# A helical minibinder against a RelE/ParE family toxin

The starting design is a 91-residue minibinder that lays its fourth helix across the sheet and neighboring loops of its target, a type II toxin-antitoxin system RelE/ParE family toxin from the Parcubacteria group. Every structure and every change in binding described here comes from computation, not experiment.

Target sequence: MFEISFDSRALKDLQTIPRQSALLLSKVLAIMEGNPFAPELRVKKLEDPLVGYRVRKGDYRILFEVVGKKVFVYAIRHRKDAYR

Starting binder: LMEEKRQAIAKLREMMKNALKYSPKEIEENMEELFRLLKKVLGMTKKQFLAEYAKTAEDNADKSDNQVFKIFLGFMTWDVEDDLEELEEQQ

Computed backbone of the complex, before any changes:
């Protein structure tokens, strides 16, 4: 099992999203606890100067690093619907 | 519509390759071009563009202007790529 922790900024971002979206993201986080690179997550590696990986769920992106058995979520980004 | 998004992705990736080497003037010039691209392929308004860039800079206040610009380019490239993928899945 991997331990998931959050940067303070990522935690603030998570607290601002709608409850239904937060529930969807919590399911992604639960999968990451088992394996942050599980195939269903379709993880992409980030490019310098960003470090780590991202996973997409709906209009949200979770940015994270993995060190040993720890997953560190350092950003949650929301894609604005107005782009569509 | 899909071809324009592919061309924009190619241009965004070109900018990303050079972003860390741009002079301040080149960042400014490429920022103007970036907005024109994003308006065209994402429908982004100038208000949205400035807000997204400001948020990126705020979240990365410990990084250089070049690094912030490259990070922003990466986020915008993702958005265009996701749009393209969704259009392709609808076919």
């Amino acid at each position: 099992m991997f331990e998931i922790s959050f940067d303070s900024r990522a935690l603030k971002d998570l607290q601002t999203i709608p409850r239904q979206s937060a529930l969807l993201l919590s399911k992604v986080l639960a999968i990451m606890e088992g394996n942050p690179f599980a195939p269903e997550l379709r993880v992409k590696k980030l490019e310098d100067p960003l470090v780590g990986y991202r996973v997409r769920k709906g209009d949200y992106r979770i940015l994270f690093e993995v060190v040993g058995k720890k997953v560190f979520v350092y950003a949650i980004r929301h894609r604005k619907d107005a782009y569509r | 519509l899909m071809e324009e998004k592919r061309q924009a992705i190619a241009k965004l990736r070109e900018m990303m390759k050079n972003a860390l080497k741009y002079s301040p003037k080149e960042i400014e010039e490429n920022m103007e071009e970036l907005f024109r691209l994003l308006k065209k392929v994402l429908g982004m308004t100038k208000k949205q563009f400035l807000a997204e860039y400001a948020k990126t800079a705020e979240d990365n206040a410990d990084k250089s202007d070049n690094q912030v610009f490259k990070i922003f380019l990466g986020f915008m490239t993702w958005d265009v790529e996701d749009d393209l993928e969704e259009l392709e899945e609808q076919q």

The binder's Ile71, Phe75 and Trp78 cover a nonpolar patch formed by the target's Leu46, Pro49, Leu50 and Leu63. Further along the helix, the binder's Asp79, Asp82, Asp83 and Glu86 pair with target arginines. Its second and third helices, and the loop between them, gather around the target's Tyr83. All mutations are in the binder, and each candidate is built on the running best.

## The fourth helix and its flanks

The first candidate changes Glu52 to Lys, Lys70 to Arg and Glu86 to Arg, and is predicted to weaken binding greatly. No reliable bound arrangement emerges. Glu52 had touched the target's Lys80 and Tyr83, Lys70 the backbone of its Asp48, and Glu86 its Arg84. Two charge reversals facing a basic surface are a plausible cause.

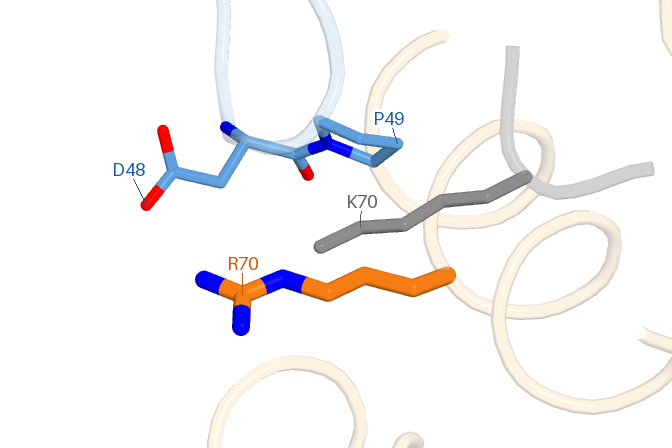
Lys70 to Arg beside the target's Asp48 and Pro49, with the old side chain gray, the new one orange and target residues blue. Each close-up shows one of several predicted models, with close polar atoms joined by dashes; the description keeps to bonds found in a majority of the models.

Gly74 to Ala is predicted to strengthen binding. Glycine made no lasting contact, whereas the new methyl group grazes the target's Leu50, and the binder's Asp79 gains a salt bridge to the target's Arg61. Alanine also favors a helix more than glycine does, which may contribute. This candidate becomes the running best.

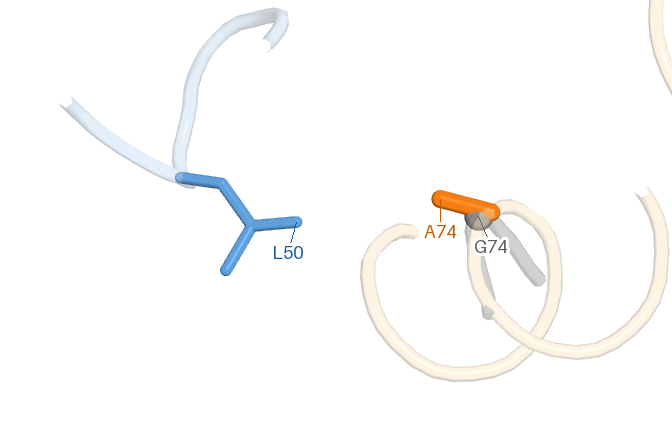
Gly74 to Ala beside the target's Leu50.

Combining Ile71 to Tyr, Asp79 to Pro and Asp83 to Glu is predicted to weaken binding severely, leaving no dependable model of the complex. Ile71 had rested on the target's Pro49 and Leu50, and both aspartates had paired with target arginines. Proline is the likeliest culprit, since it removes a charge and interrupts the helix's backbone hydrogen bonds.

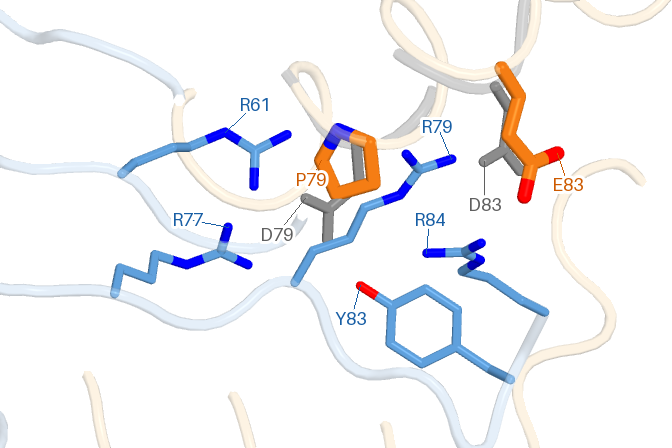
Asp79 to Pro and Asp83 to Glu, overlaid on the earlier pose, near the target's Arg61, Arg77 and Arg79.

With Ala54 to Glu, Phe75 to Leu and Asp79 to Glu, binding is predicted to weaken sharply. Position 54 stays out of contact, and Leu75 leans on the target's Leu50 instead of Arg77. Glu79 keeps its charge but loses the salt bridges to the target's Arg61 and Arg77, suggesting that side-chain length matters here.

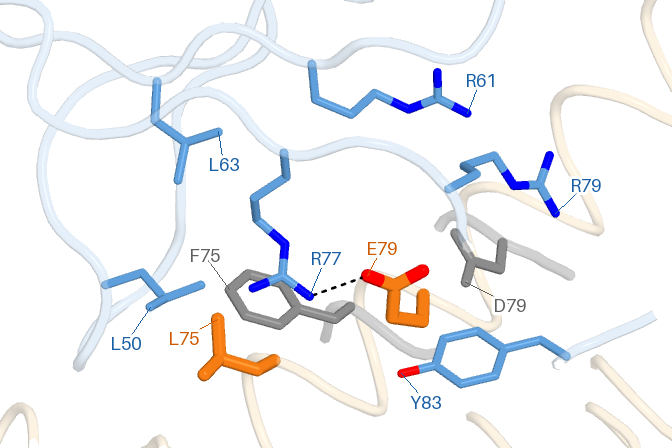
Asp79 to Glu and Phe75 to Leu near the target's Leu50, Arg61 and Arg77.

A candidate carrying Leu42 to Met, Phe75 to Leu and Asp79 to Met is predicted to weaken binding greatly. The binder settles differently, with Leu75 against the target's Leu50 and Met42 only brushing its Tyr83 region. Neutral Met79 cannot replace the aspartate's salt bridges, a possible source of the loss.

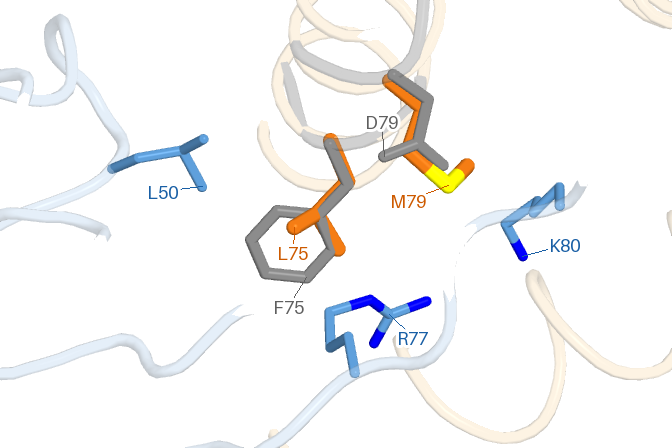
Asp79 to Met and Phe75 to Leu near the target's Leu50 and Arg77, with the old binder overlaid on the new pose.

Together, Lys70 to Glu, Trp78 to Leu and Asp83 to Glu are predicted to strengthen binding. The binder repositions, and Leu78 meets the target's Lys44 and Leu46 in place of tryptophan's broader footprint. Glu70 gives up a hydrogen bond to the backbone of the target's Asp48, while Glu83 trades the target's Arg79 for its Asp81 backbone, despite the nearby negative charge. These contacts do not readily explain the gain. All three mutations are carried forward.

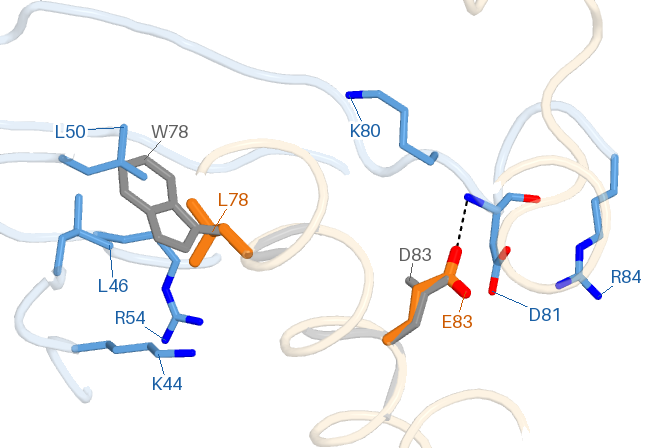
Trp78 to Leu and Asp83 to Glu near the target's Lys44, Leu46 and Asp81, with the old binder overlaid on the new pose.

Met16 to Lys, Phe75 to Leu and Glu81 to Gln are jointly predicted to strengthen binding. Where methionine had no stable partner, Lys16 reaches from the first helix to the target's Glu47 and the backbone of Asp48. Gln81 replaces a salt bridge to the target's Lys44 with hydrogen bonds to both Lys44 and Glu47. Leu75 retains the target's Leu50 and Arg77 but releases Leu63. The set joins the running best, though no single mutation can be credited.

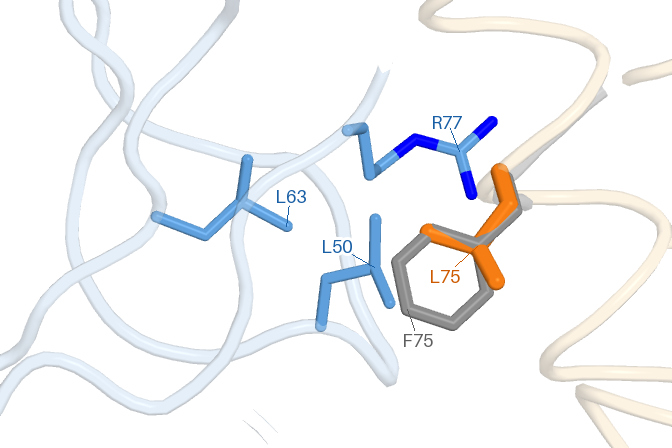
Phe75 to Leu among the target's Leu50, Leu63 and Arg77.

## The basic face and the edges of the leucine patch

Lengthening Asp82 to Glu is predicted to weaken binding. Salt bridges to the target's Arg54 and Arg61 survive, but the side chain now lies against Arg61 rather than Arg56. The shorter acid probably fits better among these arginines.

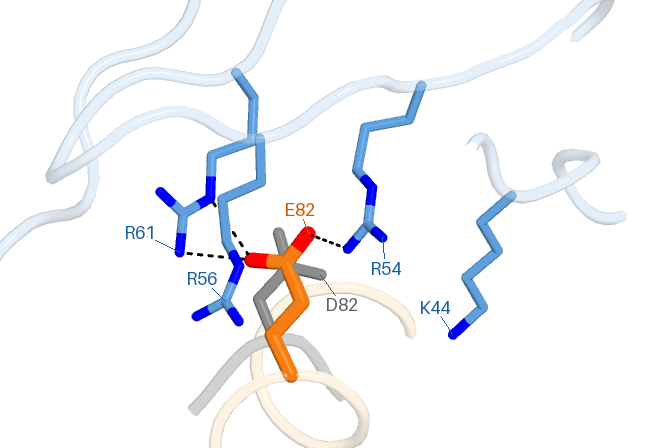
Asp82 to Glu among the target's Arg54, Arg56 and Arg61.

For Lys16 to Leu, Lys47 to Glu and Glu70 to Arg, the prediction is much weaker binding. Arg70 gains a salt bridge to the target's Asp48, and the binder's position 47 stays clear of the interface. However, the binder's residues 13, 16 and 81 all lose their links to the target's Glu47, which may outweigh the new pairing.

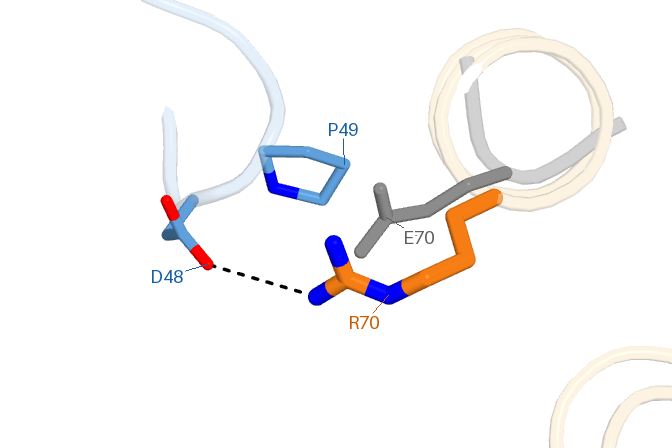
Glu70 to Arg beside the target's Asp48 and Pro49.

Changing Glu70 to Phe, Asp82 to Tyr and Glu83 to Lys is predicted to weaken binding drastically, and the complex cannot be modelled with confidence. Glu70 had touched the target's Pro49, Asp82 had paired with its Arg54 and Arg61, and Glu83 with its Arg79. Putting a bulky ring and a positive charge among these arginines probably spoils both fit and attraction.

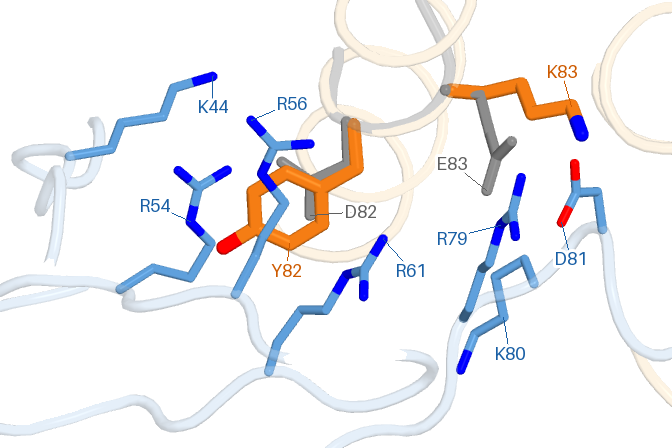
Asp82 to Tyr and Glu83 to Lys, overlaid on the earlier pose, near the target's Arg54, Arg61 and Arg79.

The combination of Glu52 to Gly, Leu78 to Met and Glu86 to Lys is predicted to weaken binding. Met78 exchanges the target's Lys44 for Arg54 and Arg77. Gly52 loses the salt bridge to the target's Lys80, and Lys86 forfeits those to its Arg56, Arg61 and Arg79. The missing acids offer the simplest explanation.

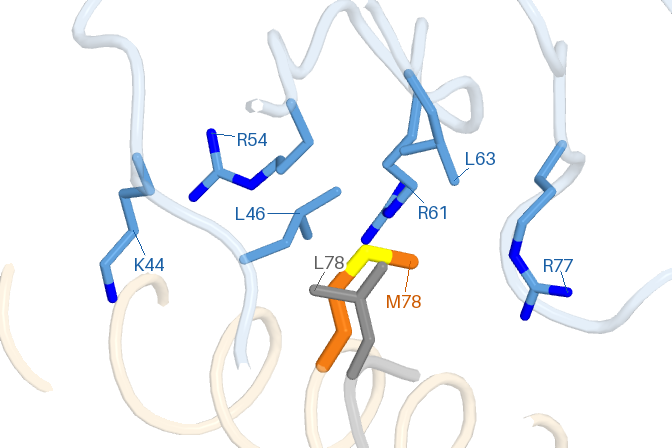
Leu78 to Met near the target's Lys44, Leu46, Arg54 and Arg77.

On its own, Glu86 to Gln is predicted to weaken binding. Glutamine is nearly the same shape but uncharged, and the salt bridges to the target's arginines give way to a hydrogen bond with Arg79. The charge itself therefore appears to matter.

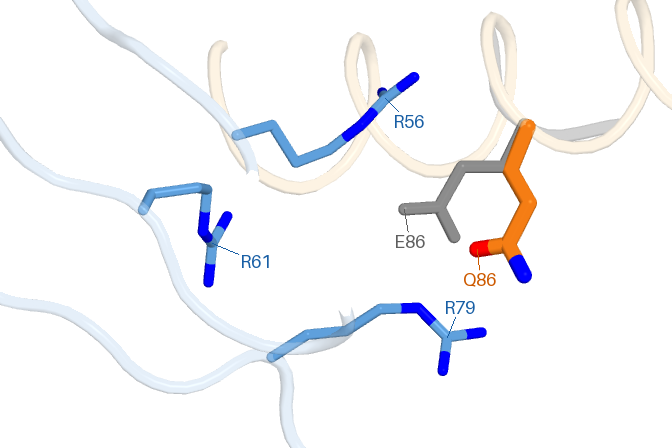
Glu86 to Gln facing the target's Arg56, Arg61 and Arg79.

Binding is also predicted to weaken when Leu78 changes to Val. Leucine sat against the target's Lys44 and Leu46, whereas valine only skims its Leu46, Leu50 and Arg54. Valine's shorter reach and poorer fit to a helical backbone could both be responsible.

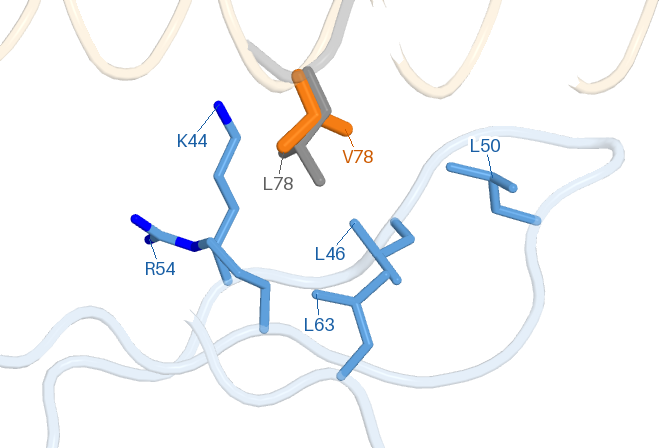
Leu78 to Val near the target's Lys44, Leu46, Leu50 and Arg54.

The next candidate takes Lys55 to Ser, Leu75 to Phe and Glu89 to Ala, and is predicted to weaken binding substantially. Phe75 recovers contact with the target's Leu63. Meanwhile Ser55 loses the salt bridge to the target's Asp13, and Ala89 those to its Arg42 and Arg56. The added nonpolar contact seems unable to make up for them.

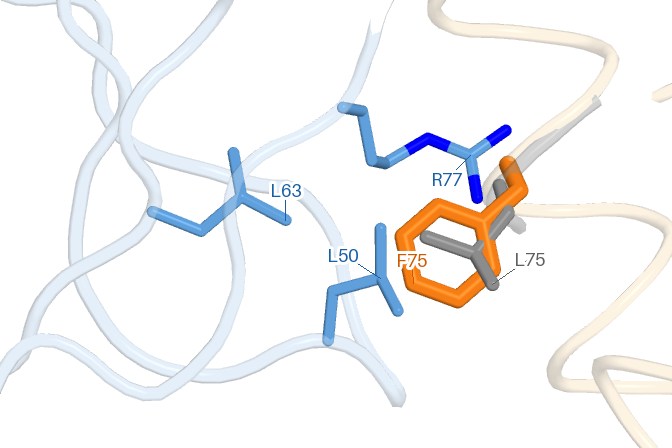
Leu75 to Phe among the target's Leu50, Leu63 and Arg77.

Asp79 to Trp is predicted to weaken binding greatly. The ring lies against the target's Arg77, but the salt bridge to that residue and the contact with its Lys80 disappear. Like the earlier substitutions here, this suggests a site suited to a short acid.

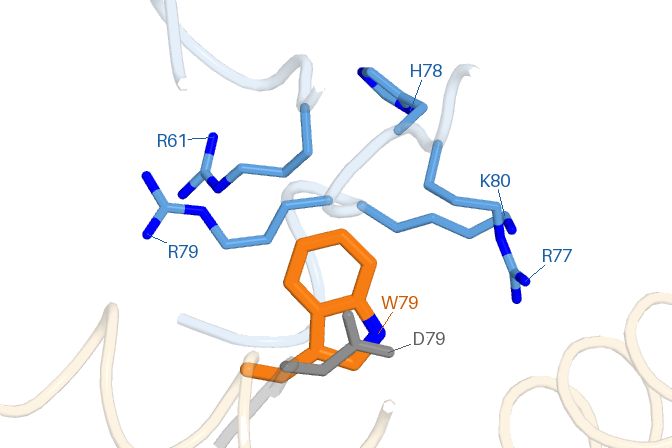
Asp79 to Trp near the target's Arg77 and Lys80.

## The loop around the target's Glu47 and the outer contacts

A large predicted weakening of binding follows from Ala74 to Lys. Lysine keeps the contact with the target's Leu50, adds Pro49 and forms a salt bridge with Glu47. Yet the binder's Arg13 and Lys16 both lose that same glutamate. The newcomer seems to displace existing partners, so a new salt bridge need not be a net gain.

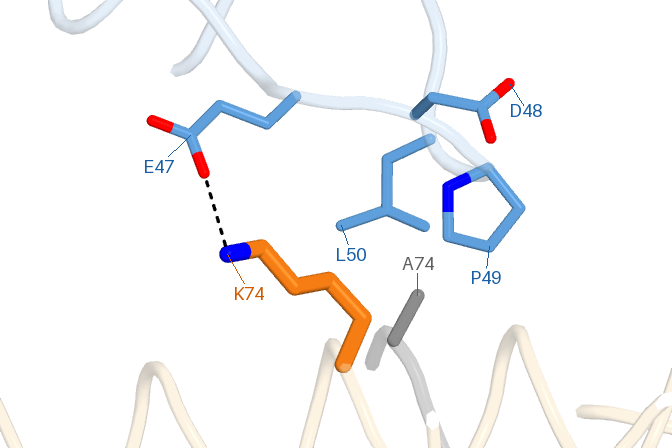
Ala74 to Lys beside the target's Glu47, Pro49 and Leu50.

Gly43 to Asp, Glu52 to Trp and Ala74 to Lys together are predicted to weaken binding greatly. The binder moves, and position 43 still has no partner. Trp52 spreads along the target from Arg77 to Ala82 but sacrifices the salt bridge to Lys80. Lys74 again takes the target's Glu47 from the first helix, and may account for much of the loss.

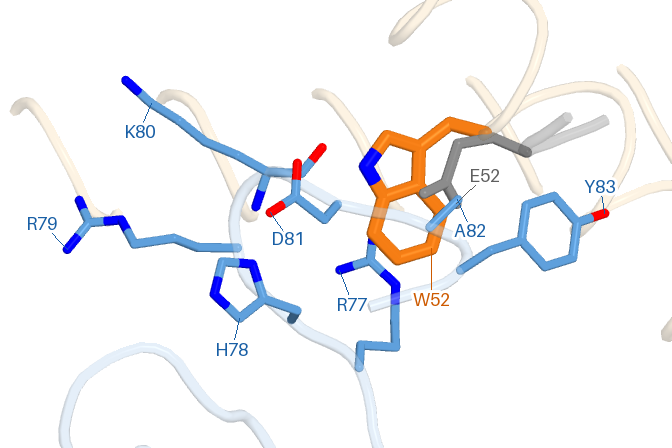
Glu52 to Trp along the target's Arg77, His78, Lys80, Asp81 and Ala82.

Met44 to Ala, Asp59 to Glu and Glu89 to Lys make a candidate that is predicted to weaken binding. Ala44 touches the target's Tyr83 instead of Lys80, and Glu59 stays by its Arg9 but approaches the similarly charged Asp13. Lys89 faces the target's Arg42 and Arg56, presumably turning attraction into repulsion.

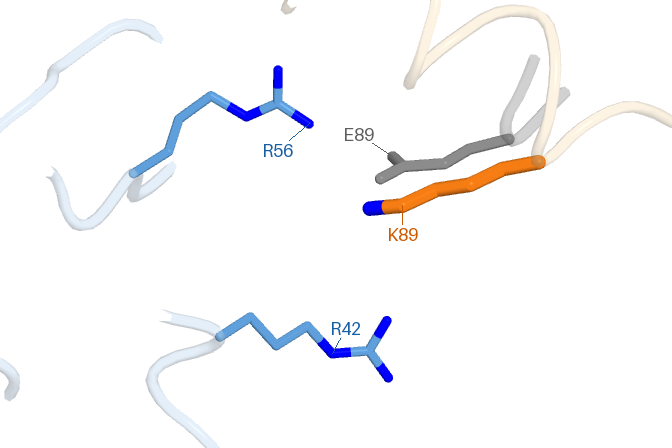
Glu89 to Lys facing the target's Arg42 and Arg56.

With Ala74 to Arg, Glu85 to Asp and Glu89 to Ile, binding is predicted to weaken sharply. Like lysine, Arg74 claims the target's Glu47 while the binder's Arg13 and Lys16 lose it. The shorter Asp85 holds the target's Lys44 but no longer reaches Arg54 or Arg56, and Ile89 merely grazes its Arg42. Any of these losses could contribute.

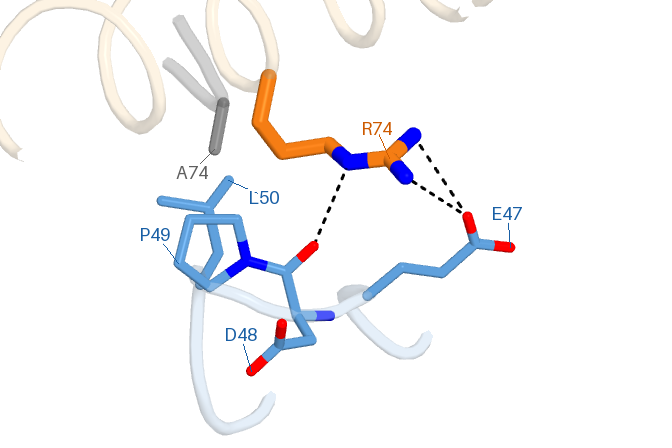
Ala74 to Arg beside the target's Glu47, Asp48, Pro49 and Leu50.

## The interface as a whole

The best design overall carries Met16 to Lys, Lys70 to Glu, Gly74 to Ala, Phe75 to Leu, Trp78 to Leu, Glu81 to Gln and Asp83 to Glu. It is predicted to bind much more strongly than the starting design, and its interface is modelled with confidence.

Final binder: LMEEKRQAIAKLREMKKNALKYSPKEIEENMEELFRLLKKVLGMTKKQFLAEYAKTAEDNADKSDNQVFEIFLALMTLDVQDELEELEEQQ

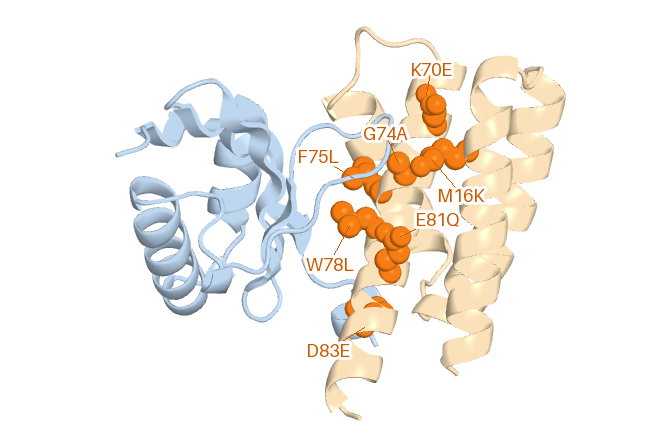
The final complex, with the target pale blue, the binder pale orange and the side chains that differ from the start as orange spheres.

The predictions favor a helix that presents acids to the target's basic face, with each length matched to its site. Single mutations support aspartate at binder positions 79 and 82 and glutamate at 86, opposite the target's Arg54, Arg56, Arg61, Arg77 and Arg79. Combined mutations suggest keeping glutamate at 52, 85 and 89 as well.

Over the target's Leu46 and Leu50, the models prefer alanine at binder position 74 and leucine at 78, with Leu75 fitting alongside on less direct evidence. The target's acidic spots appear best served by the binder's Arg13, Lys16 and Gln81 at Glu47, and by Lys55 at Asp13. The predictions disfavor long basic side chains at 74, bulk or proline at 79, and the removal or reversal of negative charges facing the target's arginines.